Scientist: How does a binder cover exposed hydrophobic side chains while satisfying the charged groups beside them? That is the problem at this site on MJ0604, a putative protein adenylyltransferase from Methanocaldococcus jannaschii.

The target is: MNEEKAIKEFVNALKSKYRGRIKKIILFGSYARGDYTEESDIDILIVGDVDFDYVIDLCTKLLLKYGVVINAIVESEELFNKKINWSFHRNVLEEGRVLY

The starting 94-residue minibinder is: SRPKNADAMTPAQKLVEYEEAIQRLLRKLRKQVKALQKANKAKADQDDIEELTDIGKSYLGMFERLAAAAGGNVKKESIRKYEKYWRKIMKFVF

Modelled complex:
Amino acid sequence: MNEEKAIKEFVNALKSKYRGRIKKIILFGSYARGDYTEESDIDILIVGDVDFDYVIDLCTKLLLKYGVVINAIVESEELFNKKINWSFHRNVLEEGRVLY
Amino acid sequence: SRPKNADAMTPAQKLVEYEEAIQRLLRKLRKQVKALQKANKAKADQDDIEELTDIGKSYLGMFERLAAAAGGNVKKESIRKYEKYWRKIMKFVF
């Protein structure tokens, strides 16, 4: 499936570019719940020391290559830990699936 | 929709894909602006507002890259919509 290929390529590119600077990559939203539609985004939270511009370049490439929209959020580990009990972050941790 | 092999695409097929991707992102931006405005009116907490704007910034960034790749082949209406959505999202970033 193009979604699986896009997610795999996304995660592999980030791991290669940032090596040990990534703490977590978490799939969340409809794809994690399994109630996605054809028009649903693949929602991904990236926790680590990762450049937003690189992630968006990668998402754009994958959109053109596979026709898949990855909605990526990038947070430092410090910010993620400060917000771990906030509504959005609790939901991501409860329904999310760890990809890395 | 069917998977596409970008390596095999002709220039004309690439232009079609750019336009389809642009229109898809504009629909997502419209929905995101509505979600952000609704959350703001409902006095949603800072975490929710920040994550909604982060999603908006992701869509804005992808549009910008697609528009650059398409050169002068982006409709003026699409650019005007992008600029409108940009302003509505970015006012919450501060």

Colleague: All the structures and binding changes here are predictions, not measurements. The starting design, our current lead, lays two helices against the target. Mutations are always in the binder.

Scientist: Tell me if proline 3 to threonine, arginine 24 to tyrosine, glutamate 50 to glutamine and arginine 65 to valine together compromise binding.

Colleague: Yes, predicted binding is compromised. On helix 2, Arg65 pairs with target Asp53 and Asp57 and lies across Ile56 and Thr60; the short valine keeps only Thr60. Tyr24 loses a hydrogen bond to target Gly67, and Gln50 reduces a salt bridge with target Lys83 to a hydrogen bond. Any of these could contribute.

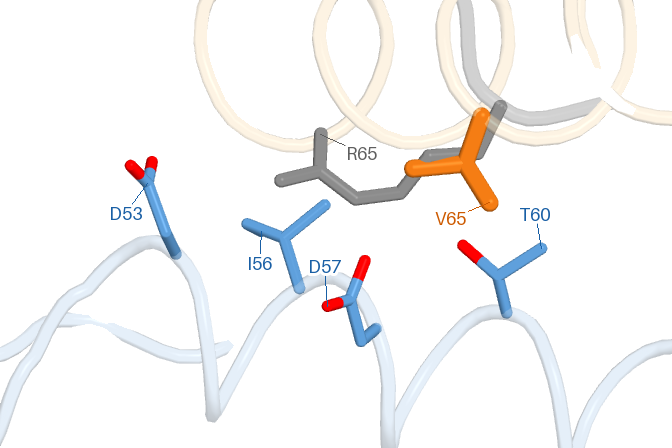
Arginine 65 to valine, old side chain gray and new orange, with target Asp53, Ile56, Asp57 and Thr60 in blue. Each close-up shows one of several predicted models, with close polar atoms joined by dashes; some don't hold up in repeat predictions, and the text doesn't count them.

Scientist: Do proline 3 to glutamate, threonine 10 to asparagine, aspartate 45 to serine and lysine 57 to leucine strengthen binding?

Colleague: No, modelled binding gets slightly weaker. Glu3, in the opening loop, loses proline's contact with target Asn2. The other positions make little or no contact either way.

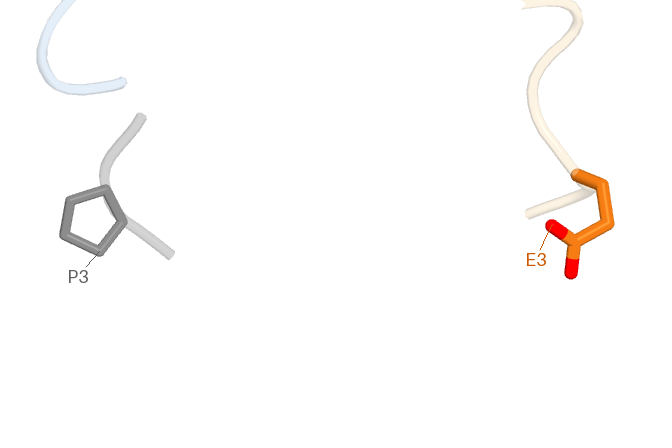
Proline 3 to glutamate, with the old binder overlaid on the new pose and no target residue nearby.

Scientist: What's the verdict on arginine 24 to serine, lysine 28 to tryptophan and serine 58 to isoleucine?

Colleague: Unfavourable, with far weaker predicted binding. On the lead's helix 1, Arg24 bonds to the target's Gly67 backbone, while Lys28 bonds to its Glu39 backbone and pairs with its Asp41. Removing both positive side chains may be costly, but the variant cannot be placed reliably enough to tell.

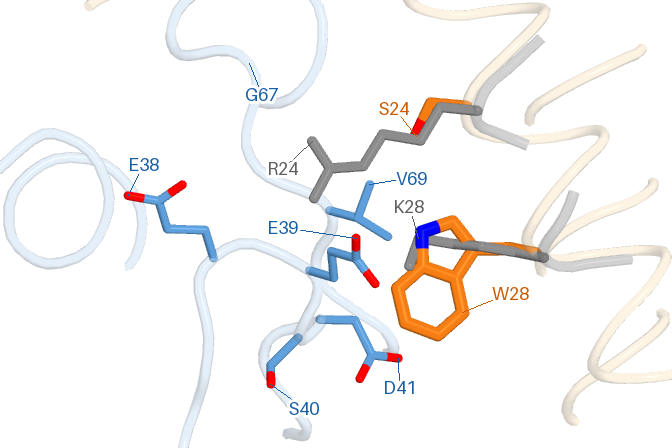
Lysine 28 to tryptophan and arginine 24 to serine, with target Glu39, Asp41, Gly67 and Val69.

Scientist: Indicate whether combining tyrosine 18 to methionine, lysine 28 to arginine, glycine 61 to tryptophan and leucine 66 to tyrosine raises, lowers or preserves binding.

Colleague: It lowers predicted binding sharply. Arg28 pairs with target Asp41 and Asp43, and Trp61 reaches target Phe52 and Ile56. Yet the binder shifts, its Leu25 leaving target Leu63 and its Asp47 leaving target Trp86. The added bulk may disturb the overall fit.

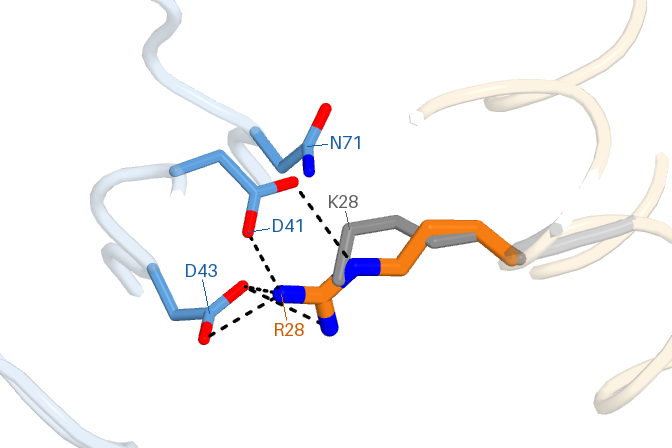
Lysine 28 to arginine, with the old binder overlaid on the new pose, beside target Asp41, Asp43 and Asn71.

Scientist: Tell me if serine 1 to lysine with lysine 4 to aspartate compromises binding.

Colleague: Yes, slightly, in the prediction. Position 4 in the opening loop loses a glancing contact with target Lys65, and position 1 stays free. Contacts appear elsewhere, so the decline has no clear explanation.

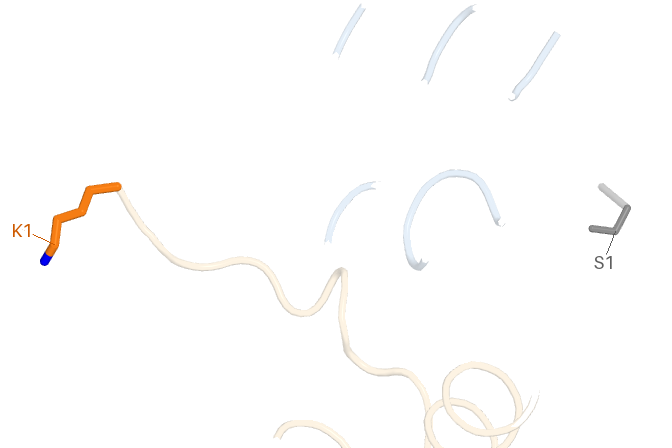
Serine 1 to lysine, with the old binder overlaid on the new pose and no target residue nearby.

Scientist: Do aspartate 47 to isoleucine, isoleucine 55 to asparagine and tyrosine 59 to arginine strengthen binding?

Colleague: No, computed binding gets much weaker. On helix 2, Ile47 still touches target Trp86, but its hydrocarbon side chain cannot make aspartate's hydrogen bond to the target's Phe88 backbone. New links from Asn55 to target Asn71 and Arg59 to target Asp41 apparently don't compensate.

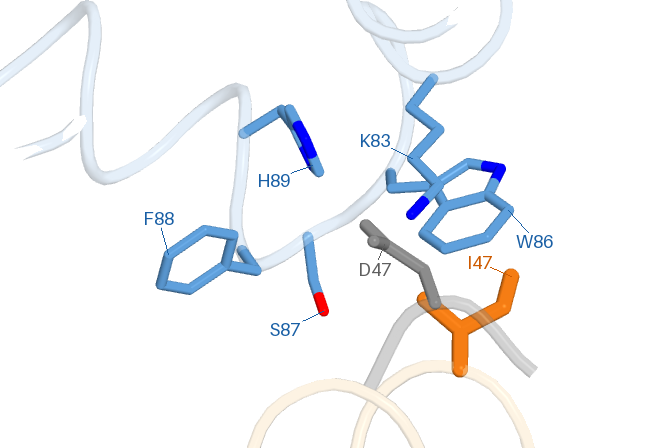
Aspartate 47 to isoleucine, with target Trp86, Ser87 and Phe88.

Scientist: What's the verdict on proline 3 to glutamine, aspartate 47 to glycine and arginine 65 to histidine?

Colleague: Neutral. Predicted binding is about unchanged. His65 keeps arginine's packing and hydrogen-bonds to target Asp53 and Asp57, while Gln3 reaches target Lys5 and Tyr66. Gly47 also loses the backbone bond, so that loss alone seems insufficient to explain the previous variant.

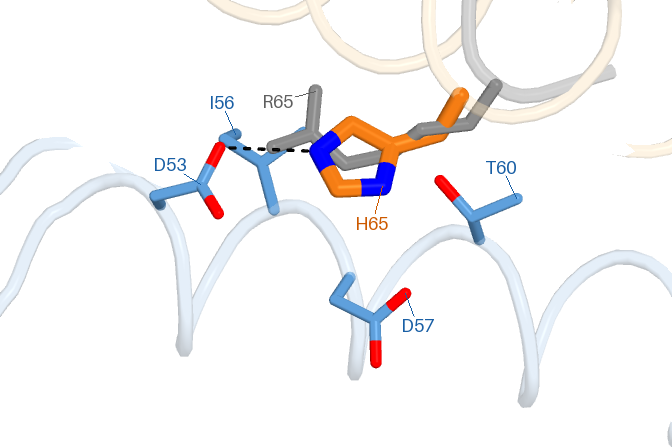
Arginine 65 to histidine, with target Asp53, Ile56, Asp57 and Thr60.

Scientist: Indicate whether arginine 24 to histidine with lysine 28 to tyrosine raises, lowers or preserves binding.

Colleague: It lowers modelled binding greatly. His24 loses the bond to target Gly67. Tyr28 hydrogen-bonds to target Asp43 and Asn71, but the salt bridge to Asp41 disappears and the binder shifts. A neutral ring probably suits this acidic patch less than a flexible lysine.

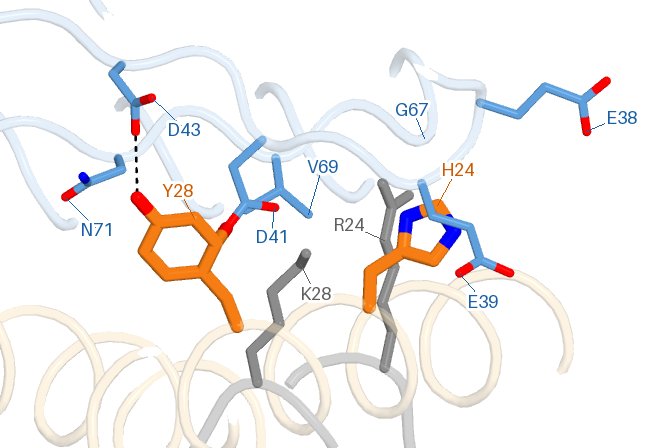
Lysine 28 to tyrosine and arginine 24 to histidine, with target Asp41, Asp43, Gly67 and Asn71.

Scientist: Tell me if proline 3 to threonine, glutamate 51 to tyrosine, isoleucine 55 to asparagine and arginine 65 to phenylalanine compromise binding.

Colleague: No, predicted binding is intact. Phe65 gives up the salt bridges but still covers target Ile56, Asp57 and Thr60, suggesting coverage matters more than charge here. Tyr51 may also compensate by reaching target Phe28 and Ile73, as may Asn55 by bonding to target Asn71.

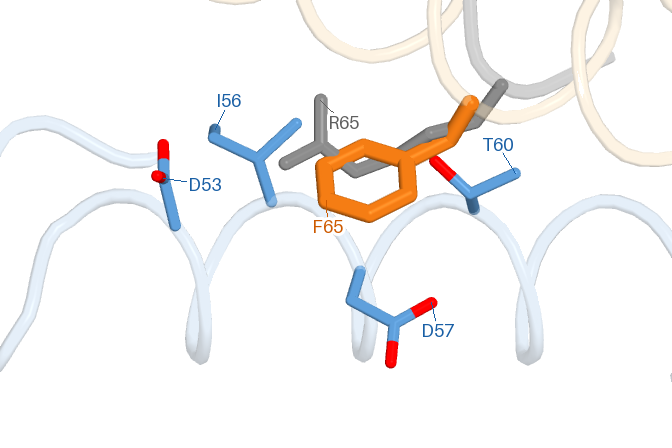
Arginine 65 to phenylalanine, with target Asp53, Ile56, Asp57 and Thr60.

Scientist: Do aspartate 47 to tryptophan, isoleucine 55 to lysine and leucine 66 to glutamine strengthen binding?

Colleague: No, binding is expected to weaken. Trp47 bonds to target Ser87 instead of the Phe88 backbone, and Lys55 pairs with target Asp43. Gln66 loses target Thr60 and sets a polar amide against Leu64, plausibly a poor match.

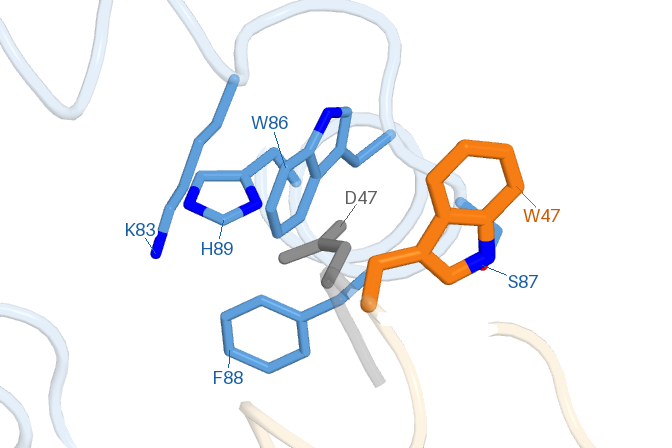
Aspartate 47 to tryptophan, with target Trp86, Ser87 and Phe88.

Scientist: What's the verdict on glutamate 51 to alanine with leucine 66 to isoleucine?

Colleague: Favourable: predicted binding improves greatly, and this becomes the current lead. Both helix 2 positions keep their target partners, Phe88 for position 51 and Thr60 and Leu64 for position 66. Binder Asp47 and Asp48 gain bonds to the target backbone at His89 and Phe88, respectively. Removing a charge beside an aromatic ring may let the helix settle, but either mutation could be responsible.

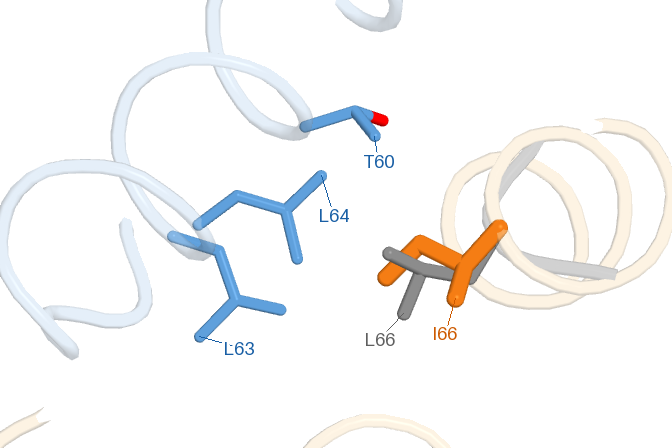
Leucine 66 to isoleucine, with target Thr60, Leu63 and Leu64.

Scientist: Indicate whether combining glutamate 17 to valine, aspartate 54 to glutamine and serine 58 to leucine raises, lowers or preserves binding.

Colleague: It raises computed binding, and all three join the current lead. Midway along helix 2, Leu58 trades serine's hydrogen bond to target Asn71 for packing across target Phe52, Ile56, Cys59, Asn71 and Ala72, a largely nonpolar surface that should suit leucine. The longer Gln54 reaches the target's Val74 backbone, and Val17 meets target Leu64.

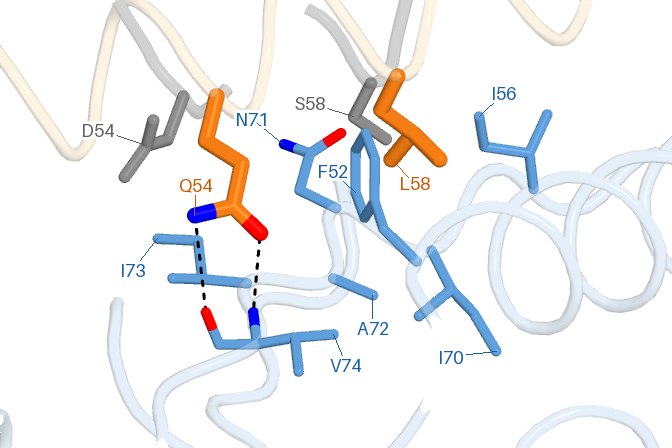
Serine 58 to leucine and aspartate 54 to glutamine, with target Phe52, Ile56, Asn71, Ile73 and Val74.

Scientist: Tell me if arginine 24 to isoleucine, aspartate 45 to serine, aspartate 48 to phenylalanine and tyrosine 59 to leucine compromise binding.

Colleague: No, modelled binding holds. Positions 24, 48 and 59 lose their hydrogen bonds, but Ile24 rests on target Leu63 and Phe48 on target Phe88. Binder Lys31 picks up target Glu39 and Asp41, perhaps balancing the losses.

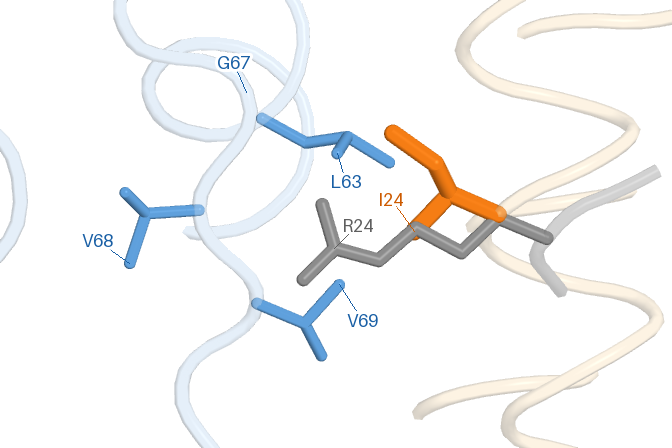
Arginine 24 to isoleucine, with target Leu63, Gly67 and Val69.

Scientist: Do glutamate 19 to glutamine, glutamine 23 to arginine, aspartate 48 to phenylalanine and glutamate 83 to arginine strengthen binding?

Colleague: No, predicted binding stays about the same. Only position 48 consistently touches the target, keeping Phe88 and losing the bond to Ser87, which appears dispensable.

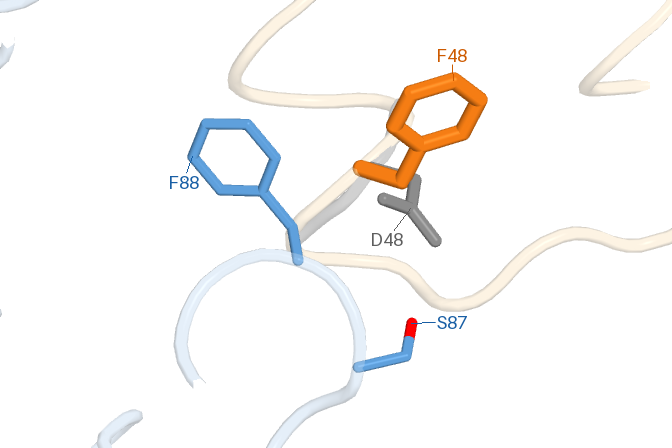
Aspartate 48 to phenylalanine, with target Ser87 and Phe88.

Scientist: What's the verdict on arginine 24 to isoleucine, aspartate 45 to serine, aspartate 48 to tyrosine and tyrosine 59 to lysine?

Colleague: Neutral, with computed binding essentially unchanged. Lys59 forms a salt bridge with target Asp41 and keeps the bond to Asn71. That may offset the bonds that positions 24 and 48 lose to target Gly67 and Ser87.

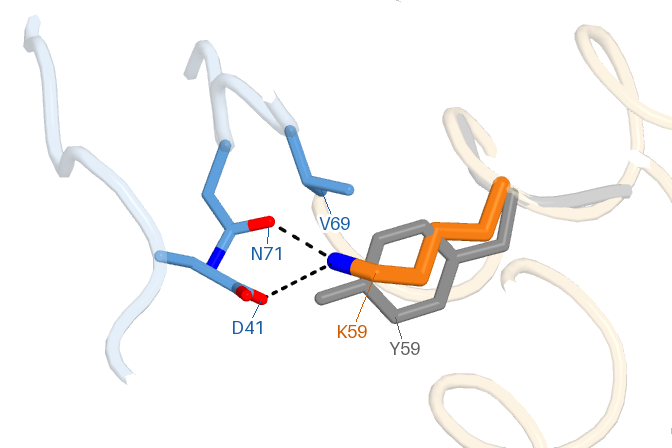
Tyrosine 59 to lysine, with target Asp41, Val69 and Asn71.

Scientist: Indicate whether combining alanine 6 to leucine, aspartate 48 to lysine, lysine 57 to leucine and tyrosine 59 to lysine raises, lowers or preserves binding.

Colleague: It raises predicted binding slightly, making this the current lead. Leu6 reaches from the opening loop to target Leu64, and Lys59 again pairs with target Asp41. Leu57 gives target Phe52 a nonpolar neighbour, while Lys48 only grazes target Phe88. Their contributions can't be separated.

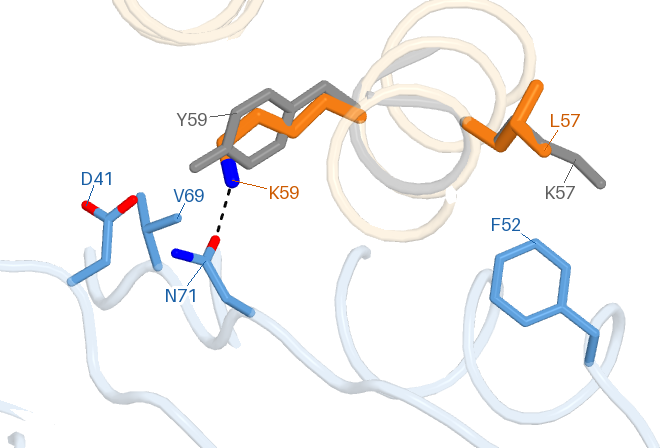
Tyrosine 59 to lysine and lysine 57 to leucine, with target Asp41, Phe52 and Asn71.

Scientist: Tell me if alanine 51 to leucine with leucine 58 to tyrosine compromises binding.

Colleague: Yes, modelled binding suffers. Leu51 adds target Ile73, but Tyr58 loses target Cys59 and Asn71, and binder Asp45 releases target Ser87. The larger side chains may fit less snugly.

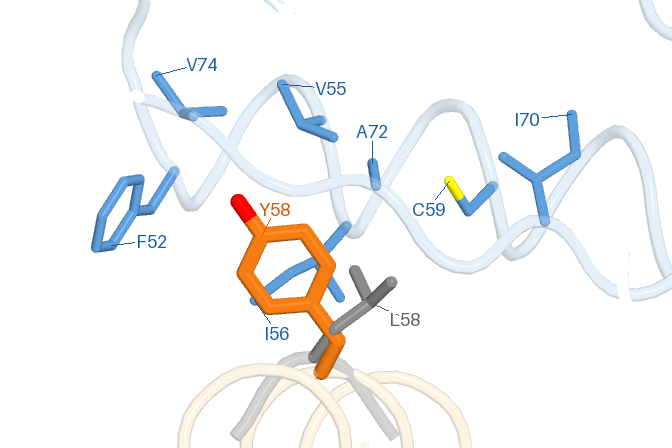
Leucine 58 to tyrosine, with target Phe52, Val55, Ile56, Cys59 and Ala72.

Scientist: Do serine 1 to histidine, arginine 24 to leucine, glutamine 54 to tyrosine and isoleucine 55 to alanine strengthen binding?

Colleague: No, predicted binding gets weaker. Leu24 and Tyr54 lose bonds to the target backbone at Gly67 and Val74, and the small Ala55 gives up packing against target Asn71 and Ile73. His1 gains target Tyr66, apparently too little in return.

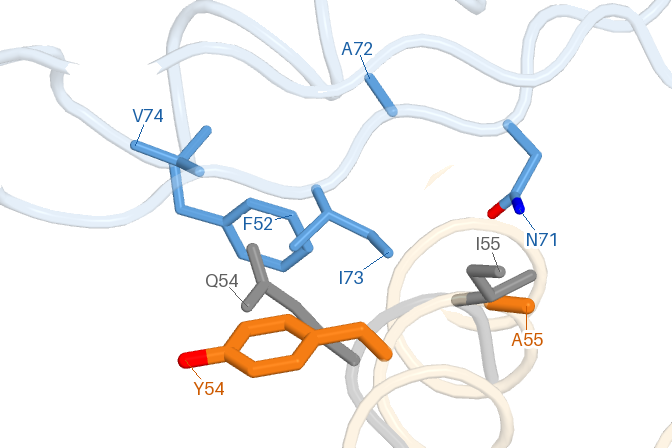
Glutamine 54 to tyrosine and isoleucine 55 to alanine, with target Phe52, Asn71, Ile73 and Val74.

Scientist: What's the verdict on proline 3 to glutamate with lysine 48 to leucine?

Colleague: Neutral. Expected binding barely changes. Glu3 pairs with target Lys5 and Leu48 leans on target Phe88, but these contacts may be too peripheral to matter.

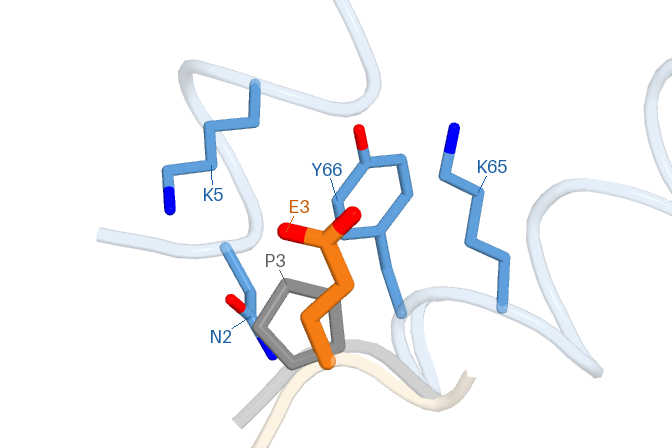
Proline 3 to glutamate, with target Asn2, Lys5, Lys65 and Tyr66.

Scientist: Which design ranks highest overall?

Colleague: The current lead, with far stronger predicted binding than the start. It carries Leu6, Val17, Lys48, Ala51, Gln54, Leu57, Leu58, Lys59 and Ile66: SRPKNLDAMTPAQKLVVYEEAIQRLLRKLRKQVKALQKANKAKADQDKIEALTQIGLLKLGMFERIAAAAGGNVKKESIRKYEKYWRKIMKFVF

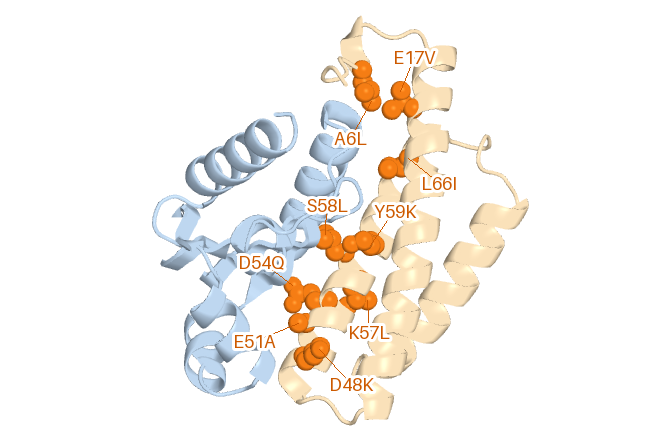
The final complex, target pale blue and binder pale orange, with side chains that differ from the start as orange spheres.

Scientist: So what does this target want from a binder?

Colleague: The mutations come in groups, so individual preferences are inferences. The predictions favor well-sized nonpolar residues along helix 2: Ala51 against target Phe88, Leu58 among target Phe52, Ile56 and Cys59, and Ile66 against target Thr60 and Leu64. Position 65 seems to need enough reach to cover target Ile56 and Asp57.

Among polar contacts, they favor Lys28 near target Asp41, with Lys59 an optional second partner, and Gln54 reaching the target's Val74 backbone. Binder Arg24 and Asp47 also bond to target backbone, though some variants manage without them, and position 48 is permissive.

They disfavor variants that replace the binder's Lys28, put bulky hydrophobes at 47, enlarge Ala51 and Leu58 together, or place glutamine or tyrosine at 66. Extra contacts seem to be worth little if the binder shifts to make them.